# Design review of a minibinder against an actinomycete cupin protein

The target is a cupin domain-containing protein from Actinomycetes, and the sequence used may be one domain of it. Its site consists mostly of β-strands, which offer backbone hydrogen bonds and a hydrophobic surface bordered by polar residues.

Target sequence: MSMSTVYFSPGARTYWHRHELGQLLTITSGEGLVVSRDGAIARVRAGDMVWTSPGEEHWHGACSDTFLVHNSATIGATEWLEEVDGEDYERASLRQQG

Starting binder, 94 residues: RRRLVIHAVVNEKGARLIVVSIDPSALDPPGGIVHERLEIDEDEELSLIQVLERMLAMVERLERRYADASPEVRRRLRASIRGMRLLLREMRAQ

Backbone model:
């Protein structure tokens, strides 16, 4: 098991990645996004938690107008994939229906 | 009073994300995907371990519900159960 605390400035995000045995994110401050390759979007804030399933390709990071701080508990190896392009980030950030 | 909501997106590739939030709109699942919800009374002050136990119980129910799904879906649900059990064991040991 690997544990870390991660800080993201506004707009910052991880690359696409996946975890061999899953990852638990615990949001301690700010507001952020967790986005799966199949298009699910979780908008999260302090007090929220997200489990990403083993093998699930995803990214996470801060919203465009706030920072994000979370703890990560990761099991197994992590495979880093491609960078999240700005268009994909903007799509996840926007409230298209709102 | 607010309630904690556990959301799960389950599709033909298994349970993908599980989100625990007091916001019932925290998870925007892809279209055509099953969205499982479990409400927990917010008045229960749950520890992180207890929340993770509730998440594990939900995935165990999903595994039973999707027992006739493809081998890939079943394998992914079992992998999540194994991962959550390992995480719980590590957290309890600390």
């Amino acid at each position: 098991m690997s544990m870390s605390t991660v800080y993201f400035s506004p707009g910052a995000r991880t690359y696409w990645h996946r975890h061999e045995l899953g990852q638990l994110l615990t949001i301690t401050s700010g507001e952020g996004l967790v986005v799966s390759r199949d298009g699910a979007i979780a908008r999260v804030r302090a007090g929220d938690m997200v489990w990403t399933s083993p093998g699930e390709e995803h990214w996470h990071g801060a919203c465009s107008d706030t920072f994000l701080v979370h703890n990560s508990a990761t099991i197994g190896a992590t495979e880093w994939l491609e960078e999240v392009d700005g268009e994909d980030y903007e799509r996840a950030s926007l409230r298209q229906q709102g | 009073r607010r309630r904690l909501v556990i959301h799960a997106v389950v599709n033909e590739k298994g349970a993908r994300l599980i989100v625990v939030s007091i916001d019932p709109s925290a998870l925007d699942p892809p279209g055509g995907i099953v969205h499982e919800r479990l409400e927990i009374d917010e008045d229960e002050e749950l520890s992180l371990i207890q929340v993770l136990e509730r998440m594990l119980a939900m995935v165990e129910r999903l595994e039973r519900r999707y027992a006739d799904a493809s081998p890939e879906v079943r394998r992914r649900l079992r992998a999540s159960i194994r991962g959550m059990r390992l995480l719980l064991r590590e957290m309890r040991a600390q």

Structures and outcomes alike are computed, not measured, so every statement about binding is a prediction.

At the start, the binder's second strand pairs with the target backbone at Met49 and Trp51, and the following loop pairs with target Ile41 and Arg43. Two binder helices cover the target's Leu24, Met49 and Trp51. Each variant is made from the best design so far, called the parent, and compared with it.

1. The binder bearing tyrosine in place of Ser21 and methionine in place of Ser80 is predicted to stick to the target far worse than the parent. In the parent, Ser21 on the second strand hydrogen-bonds to target Asp48, and Ser80 on the second helix to target Trp51 and Ser53. The variant cannot be placed reliably on the target. Larger side chains may not fit where the serines sit, but neither change can be blamed alone.

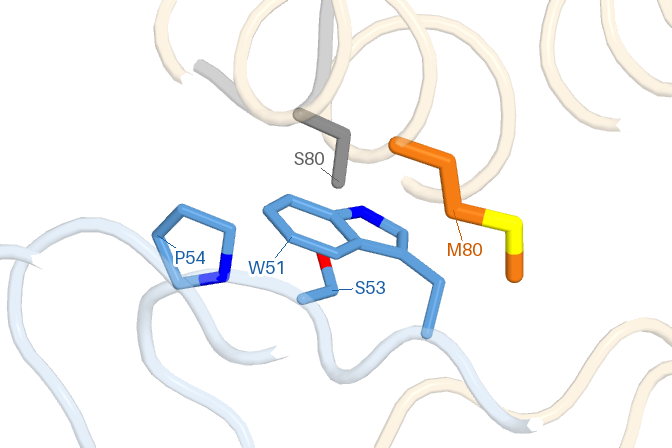
Methionine (orange) in place of binder Ser80 (gray), with target Trp51, Ser53 and Pro54 in blue. Each close-up shows one of several predicted models, with close polar atoms joined by dashes; only those that persist from model to model count as bonds in the text.

2. There is reason to expect that glycine in place of Met84 makes binding weaker. Met84, on the second helix, rests against target Trp51, which glycine hardly reaches. Binder Leu87 picks up Trp51 and leaves target Met1, but apparently does not make up for the missing side chain. Glycine may also loosen the helix.

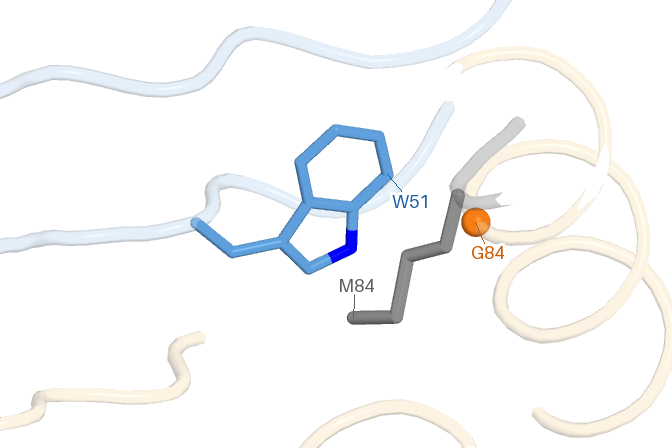
Glycine in place of binder Met84, with target Trp51.

3. With alanine in place of Arg82, the binder's predicted hold on the target is essentially unchanged. This second-helix arginine only grazes target Leu21, and alanine makes no lasting contact, so the side chain seems to contribute little. The parent stays.

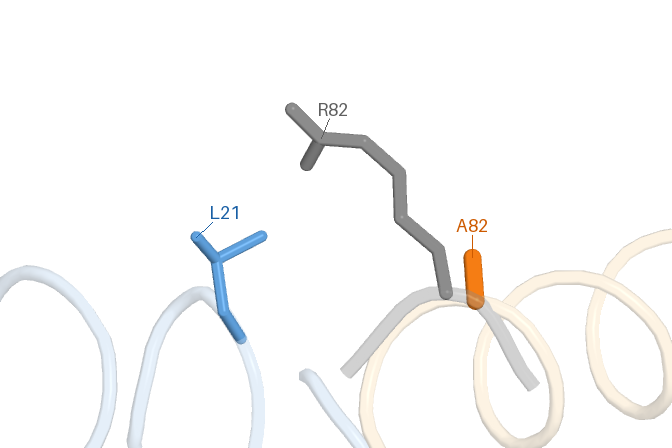
Alanine in place of binder Arg82, with target Leu21.

4. The binder bearing glutamine in place of Leu17 and tryptophan in place of Ile18 is modelled to bind less well than the parent. On the second strand, Leu17 lies against target Val34, Ser36 and Thr52, whereas glutamine hydrogen-bonds to the Val34 backbone and touches Val50. Trp18 keeps isoleucine's pairing and packing with target Trp51. Hydrogen bonds from binder Asn11 to target Asp38 and from binder Ala26 to target Arg43 disappear. A polar amide may suit this largely hydrophobic patch poorly, though the bulky tryptophan could also matter.

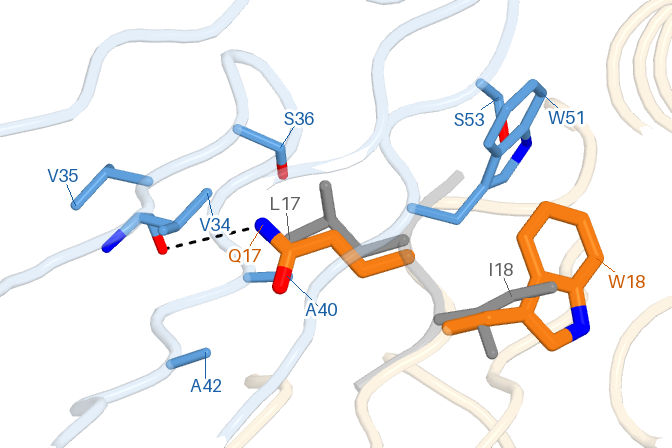
Glutamine and tryptophan in place of binder Leu17 and Ile18, with target residues including Val34, Ser36 and Trp51.

5. There is reason to expect that serine in place of Ala26, with lysine in place of Ser80, makes binding much weaker. In the loop, Ser26 keeps the backbone pairing with target Arg43 and adds further contact there. Lys80 leans on target Ser53 without serine's hydrogen bonds, and binder Ala15 and Arg16 lose their backbone bonds to Ser53. A plausible reading is that the long lysine pushes that neighbouring loop away.

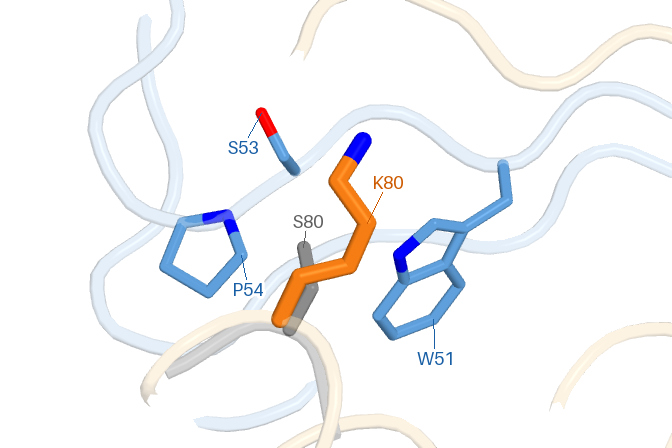
Lysine in place of binder Ser80, with target Trp51, Ser53 and Pro54.

6. In the variant with isoleucine in place of Val20 and alanine in place of Gly83, the computed hold is weaker. Ile20 preserves the strand pairing with target Met49. On the second helix, Ala83 presses against target Leu21 and Trp51, which glycine only brushes, while binder Leu87 loses target Leu24 and binder Pro30 loses target Asp38. Either added methyl group might shift an already close fit.

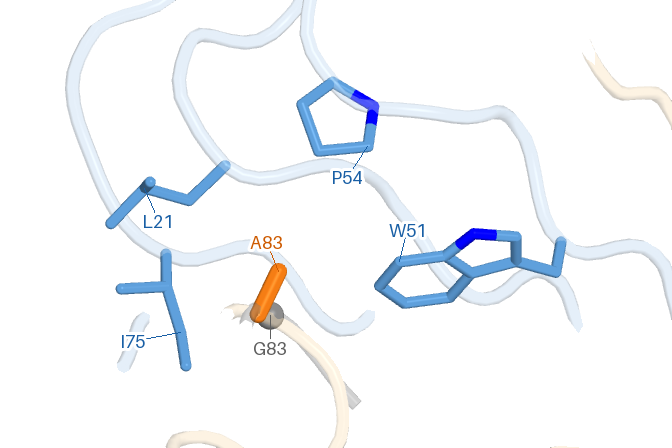
Alanine in place of binder Gly83, with target Leu21, Trp51, Pro54 and Ile75.

7. The binder bearing glutamate in place of Leu48 is predicted to stick better than the parent. Leu48, on the first helix, contacts target Met49. Glutamate keeps that contact, reaches target Leu24 and hydrogen-bonds to target Thr26. Its methylene groups probably supply the packing while its carboxylate finds a polar partner that leucine cannot use. The change is carried forward.

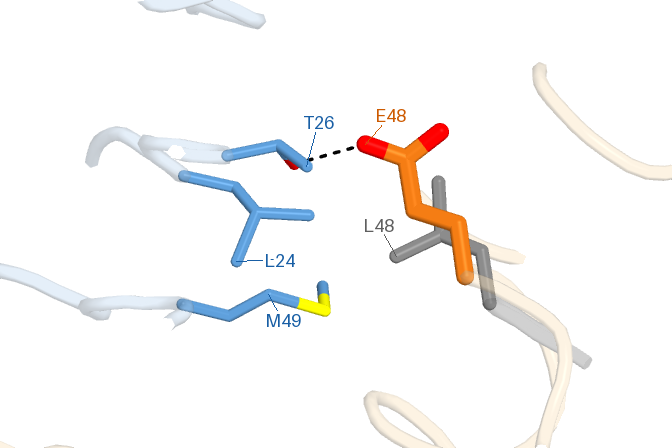
Glutamate in place of binder Leu48, with target Leu24, Thr26 and Met49.

8. Tyrosine in place of Pro30, with valine in place of Glu90, is expected to make binding neither stronger nor weaker. In the loop, Tyr30 keeps proline's contact with target Gly39 and trades Ala40 for Arg95. Val90, on the second helix, touches target Met1 as glutamate does. The salt bridge from binder Arg16 to target Glu56 is lost without evident net cost. Neither change is kept.

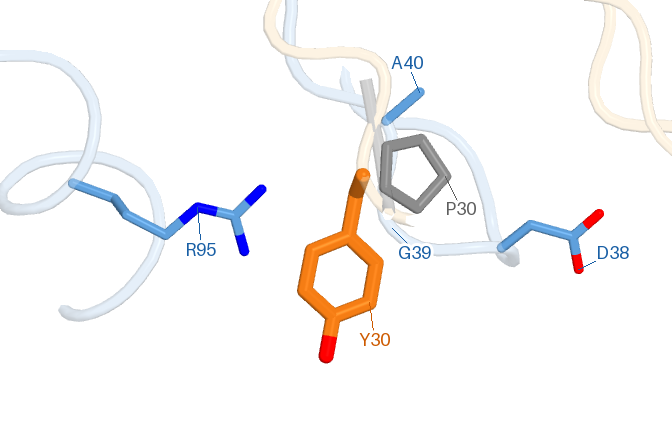
Tyrosine in place of binder Pro30, with target Asp38, Gly39, Ala40 and Arg95.

9. With phenylalanine in place of Met84, the modelled hold is far weaker. The ring still meets target Trp51, but the surrounding packing rearranges. Binder Met55 loses target Leu24, and binder Leu87 loses target Met1 and Ala73, although new contacts appear elsewhere. Taken with the glycine result, this suggests that the position needs a side chain both substantial and flexible.

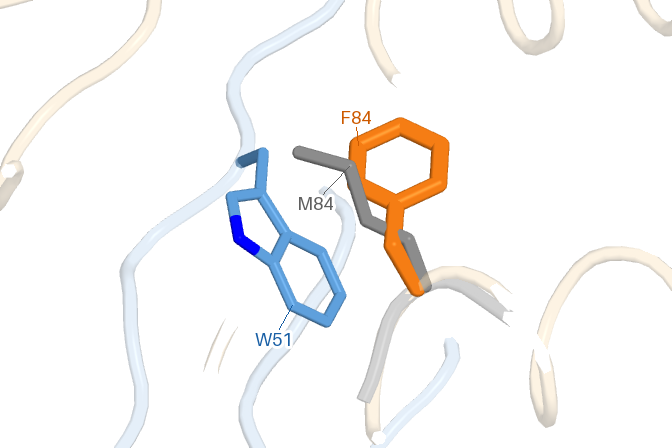
Phenylalanine in place of binder Met84, with target Trp51.

10. The binder bearing tyrosine in place of Leu17 and arginine in place of Asp28 is predicted to stick worse than the parent. Tyr17 keeps target Ser36 and reaches Ala40 but gives up Val34 and Thr52. In the loop, Arg28 retains the backbone pairing with target Ile41, hydrogen-bonds to the backbone of Arg95 and touches Gln96. A poorly fitting ring may outweigh these additions, but the changes are not tested separately.

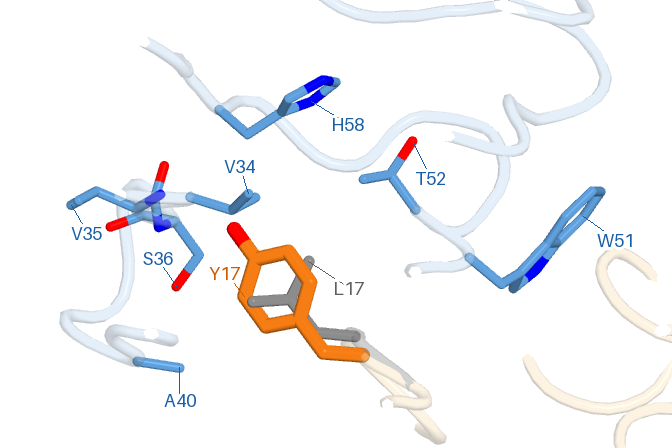
Tyrosine in place of binder Leu17, with target residues including Val34, Ser36, Ala40 and Thr52.

11. There is reason to expect that proline in place of Arg16, with alanine in place of Pro29, makes binding stronger. Both sit in loops. Pro16 gives up arginine's salt bridges to target Asp38 and Glu56, yet keeps the backbone bonds to Ser53 and still touches Glu56. Ala29 takes over target Ala40 from binder Pro30, whereas Pro29 has no steady partner. Proline may steady one loop while alanine lets the other settle, and both changes are carried forward.

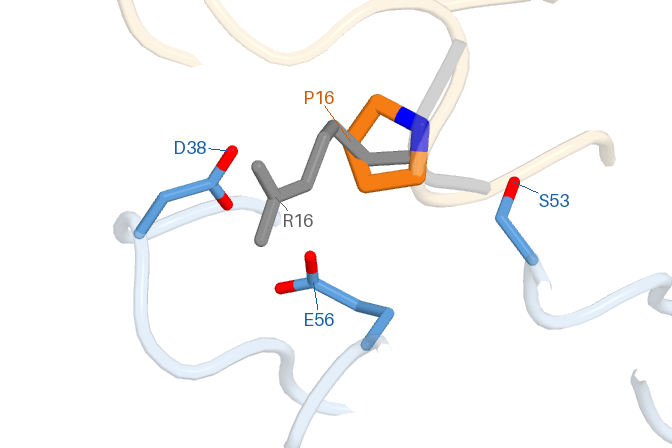
Proline in place of binder Arg16, with target Asp38, Ser53 and Glu56.

12. In the variant with isoleucine in place of Leu27 and arginine in place of Ser80, the predicted hold is far weaker. The parent's loop residue Leu27 rests on target Ala42, and its Ser80 bonds to target Trp51 and Ser53. No dependable bound arrangement emerges for the variant. Crowding at position 80 would fit the methionine and lysine results, although each comes with a second change.

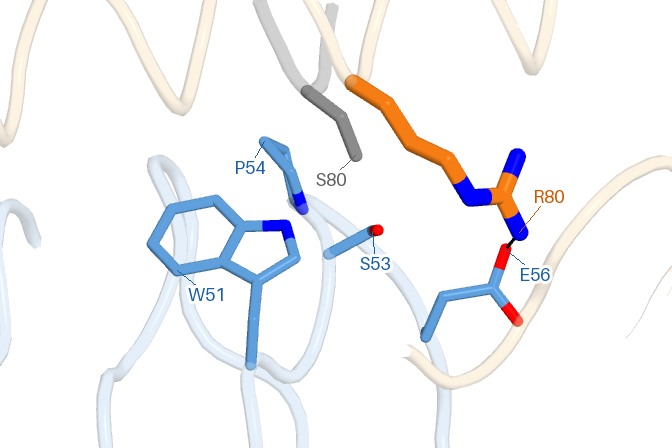
Arginine in place of binder Ser80, with target Trp51, Ser53, Pro54 and Glu56.

13. The binder bearing alanine in place of Pro30 and threonine in place of Met91 is computed to bind less well than the parent. Ala30 loses proline's contact with target Gly39, and neighbouring Ala29 comes off target Ala40. Position 91, on the second helix, only skims target Met1 with either side chain. The contacts point to a looser loop, without excluding an effect of threonine.

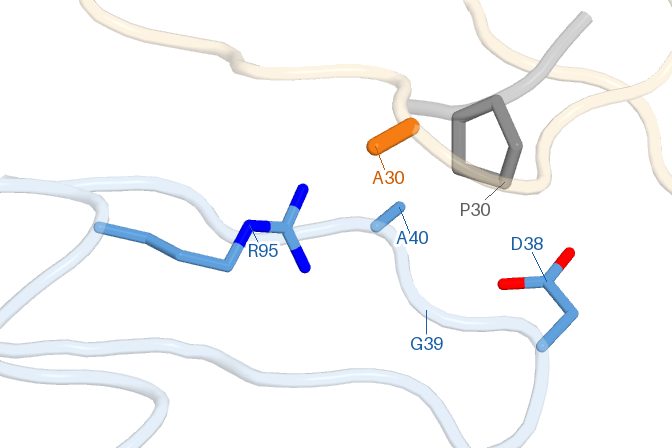
Alanine in place of binder Pro30, with target Asp38, Gly39, Ala40 and Arg95.

14. Methionine in place of Leu17, with glutamate in place of Asp28, is expected to make binding stronger. Met17 keeps target Ser36 and Ala40 and exchanges Thr52 for Val34 and Val35. Glu28 preserves the pairing with target Ile41 but lacks the salt bridge that Asp28 makes to target Arg95 in this parent. Binder Met91 also gains target Leu24. Methionine's flexible chain may follow the strand surface more closely, though the gain belongs to the pair. Both changes are carried forward.

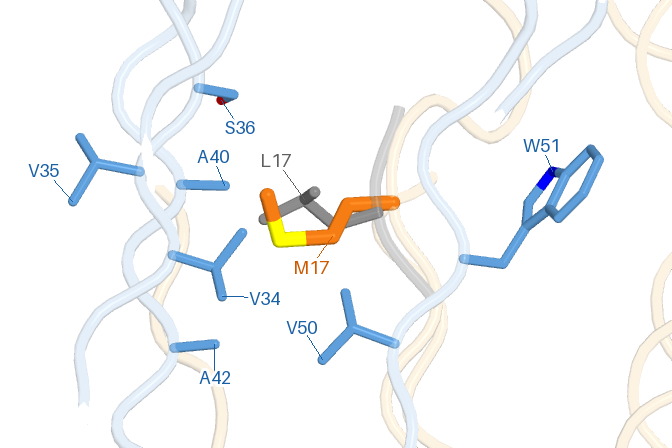
Methionine in place of binder Leu17, with target residues including Val34, Val35, Ser36 and Ala40.

15. With valine in place of Met17 and proline in place of Ala67, the modelled hold is far weaker. Val17 loses target Val34 and Val35 and scarcely reaches Ser36, Ala40 and Trp51. Beside it, binder Pro16 loses its backbone pairing with target Ser53 and its contact with Glu56. Valine is probably too short. Loop position 67 has no stable target contact either way, but proline there could disturb the binder's fold.

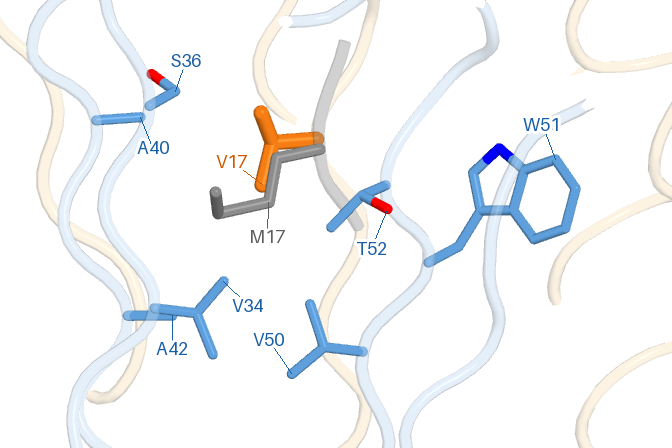
Valine in place of binder Met17, with target residues including Val34, Ser36, Ala40 and Trp51.

16. The binder bearing asparagine in place of Ile22 and valine in place of Glu39 is predicted to stick worse than the parent. Loop residue Ile22 lightly touches target Arg45 and Asp48, whereas asparagine hydrogen-bonds to Arg45. Position 39, on the binder's third strand, makes no persistent target contact before or after. Binder Leu52 loses target Leu24, but the contacts do not clearly explain the result.

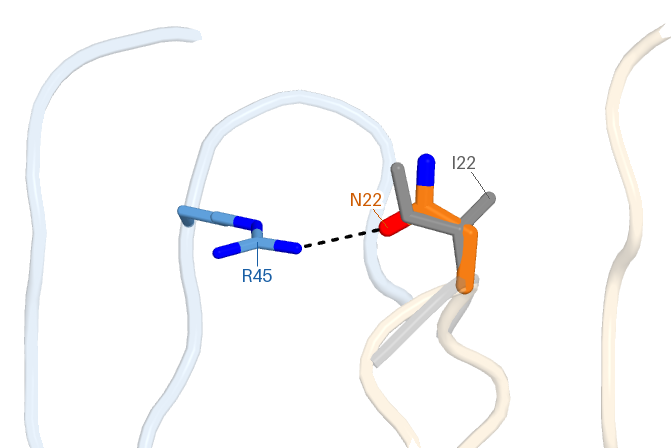
Asparagine in place of binder Ile22, with target Arg45.

The best design is variant 14, which differs from the start by Pro16, Met17, Glu28, Ala29 and Glu48. It is predicted to bind far better than the starting binder, and its interface is modelled with confidence.

Final sequence: RRRLVIHAVVNEKGAPMIVVSIDPSALEAPGGIVHERLEIDEDEELSEIQVLERMLAMVERLERRYADASPEVRRRLRASIRGMRLLLREMRAQ

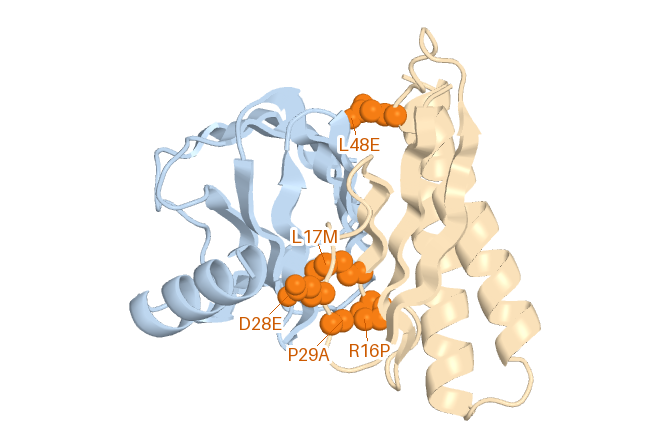
The whole final complex, with the target pale blue, the binder pale orange and side chains that differ from the start as orange spheres.

The predictions favor a binder that preserves backbone pairing, from binder positions 16, 18 and 20 to target Ser53, Trp51 and Met49, and from positions 26 and 28 to target Arg43 and Ile41. Binder Met55, Met84 and Leu87 cover the hydrophobic surface around target Leu24 and Trp51. Single changes give the clearest side-chain preferences: glutamate at 48, which reaches target Thr26, and flexible methionine at 84 over glycine or phenylalanine.

Paired changes suggest a small hydrogen-bonding serine at 80, a long, flexible hydrophobic side chain at 17, proline at 16 and 30, and alanine at 29. They argue against long side chains at 80 and against short, polar or aromatic ones at 17. Arginine at 82 and the salt bridges from positions 16 and 28 appear dispensable, and the predictions tend not to reward new contacts that come at the expense of backbone pairing or helix packing.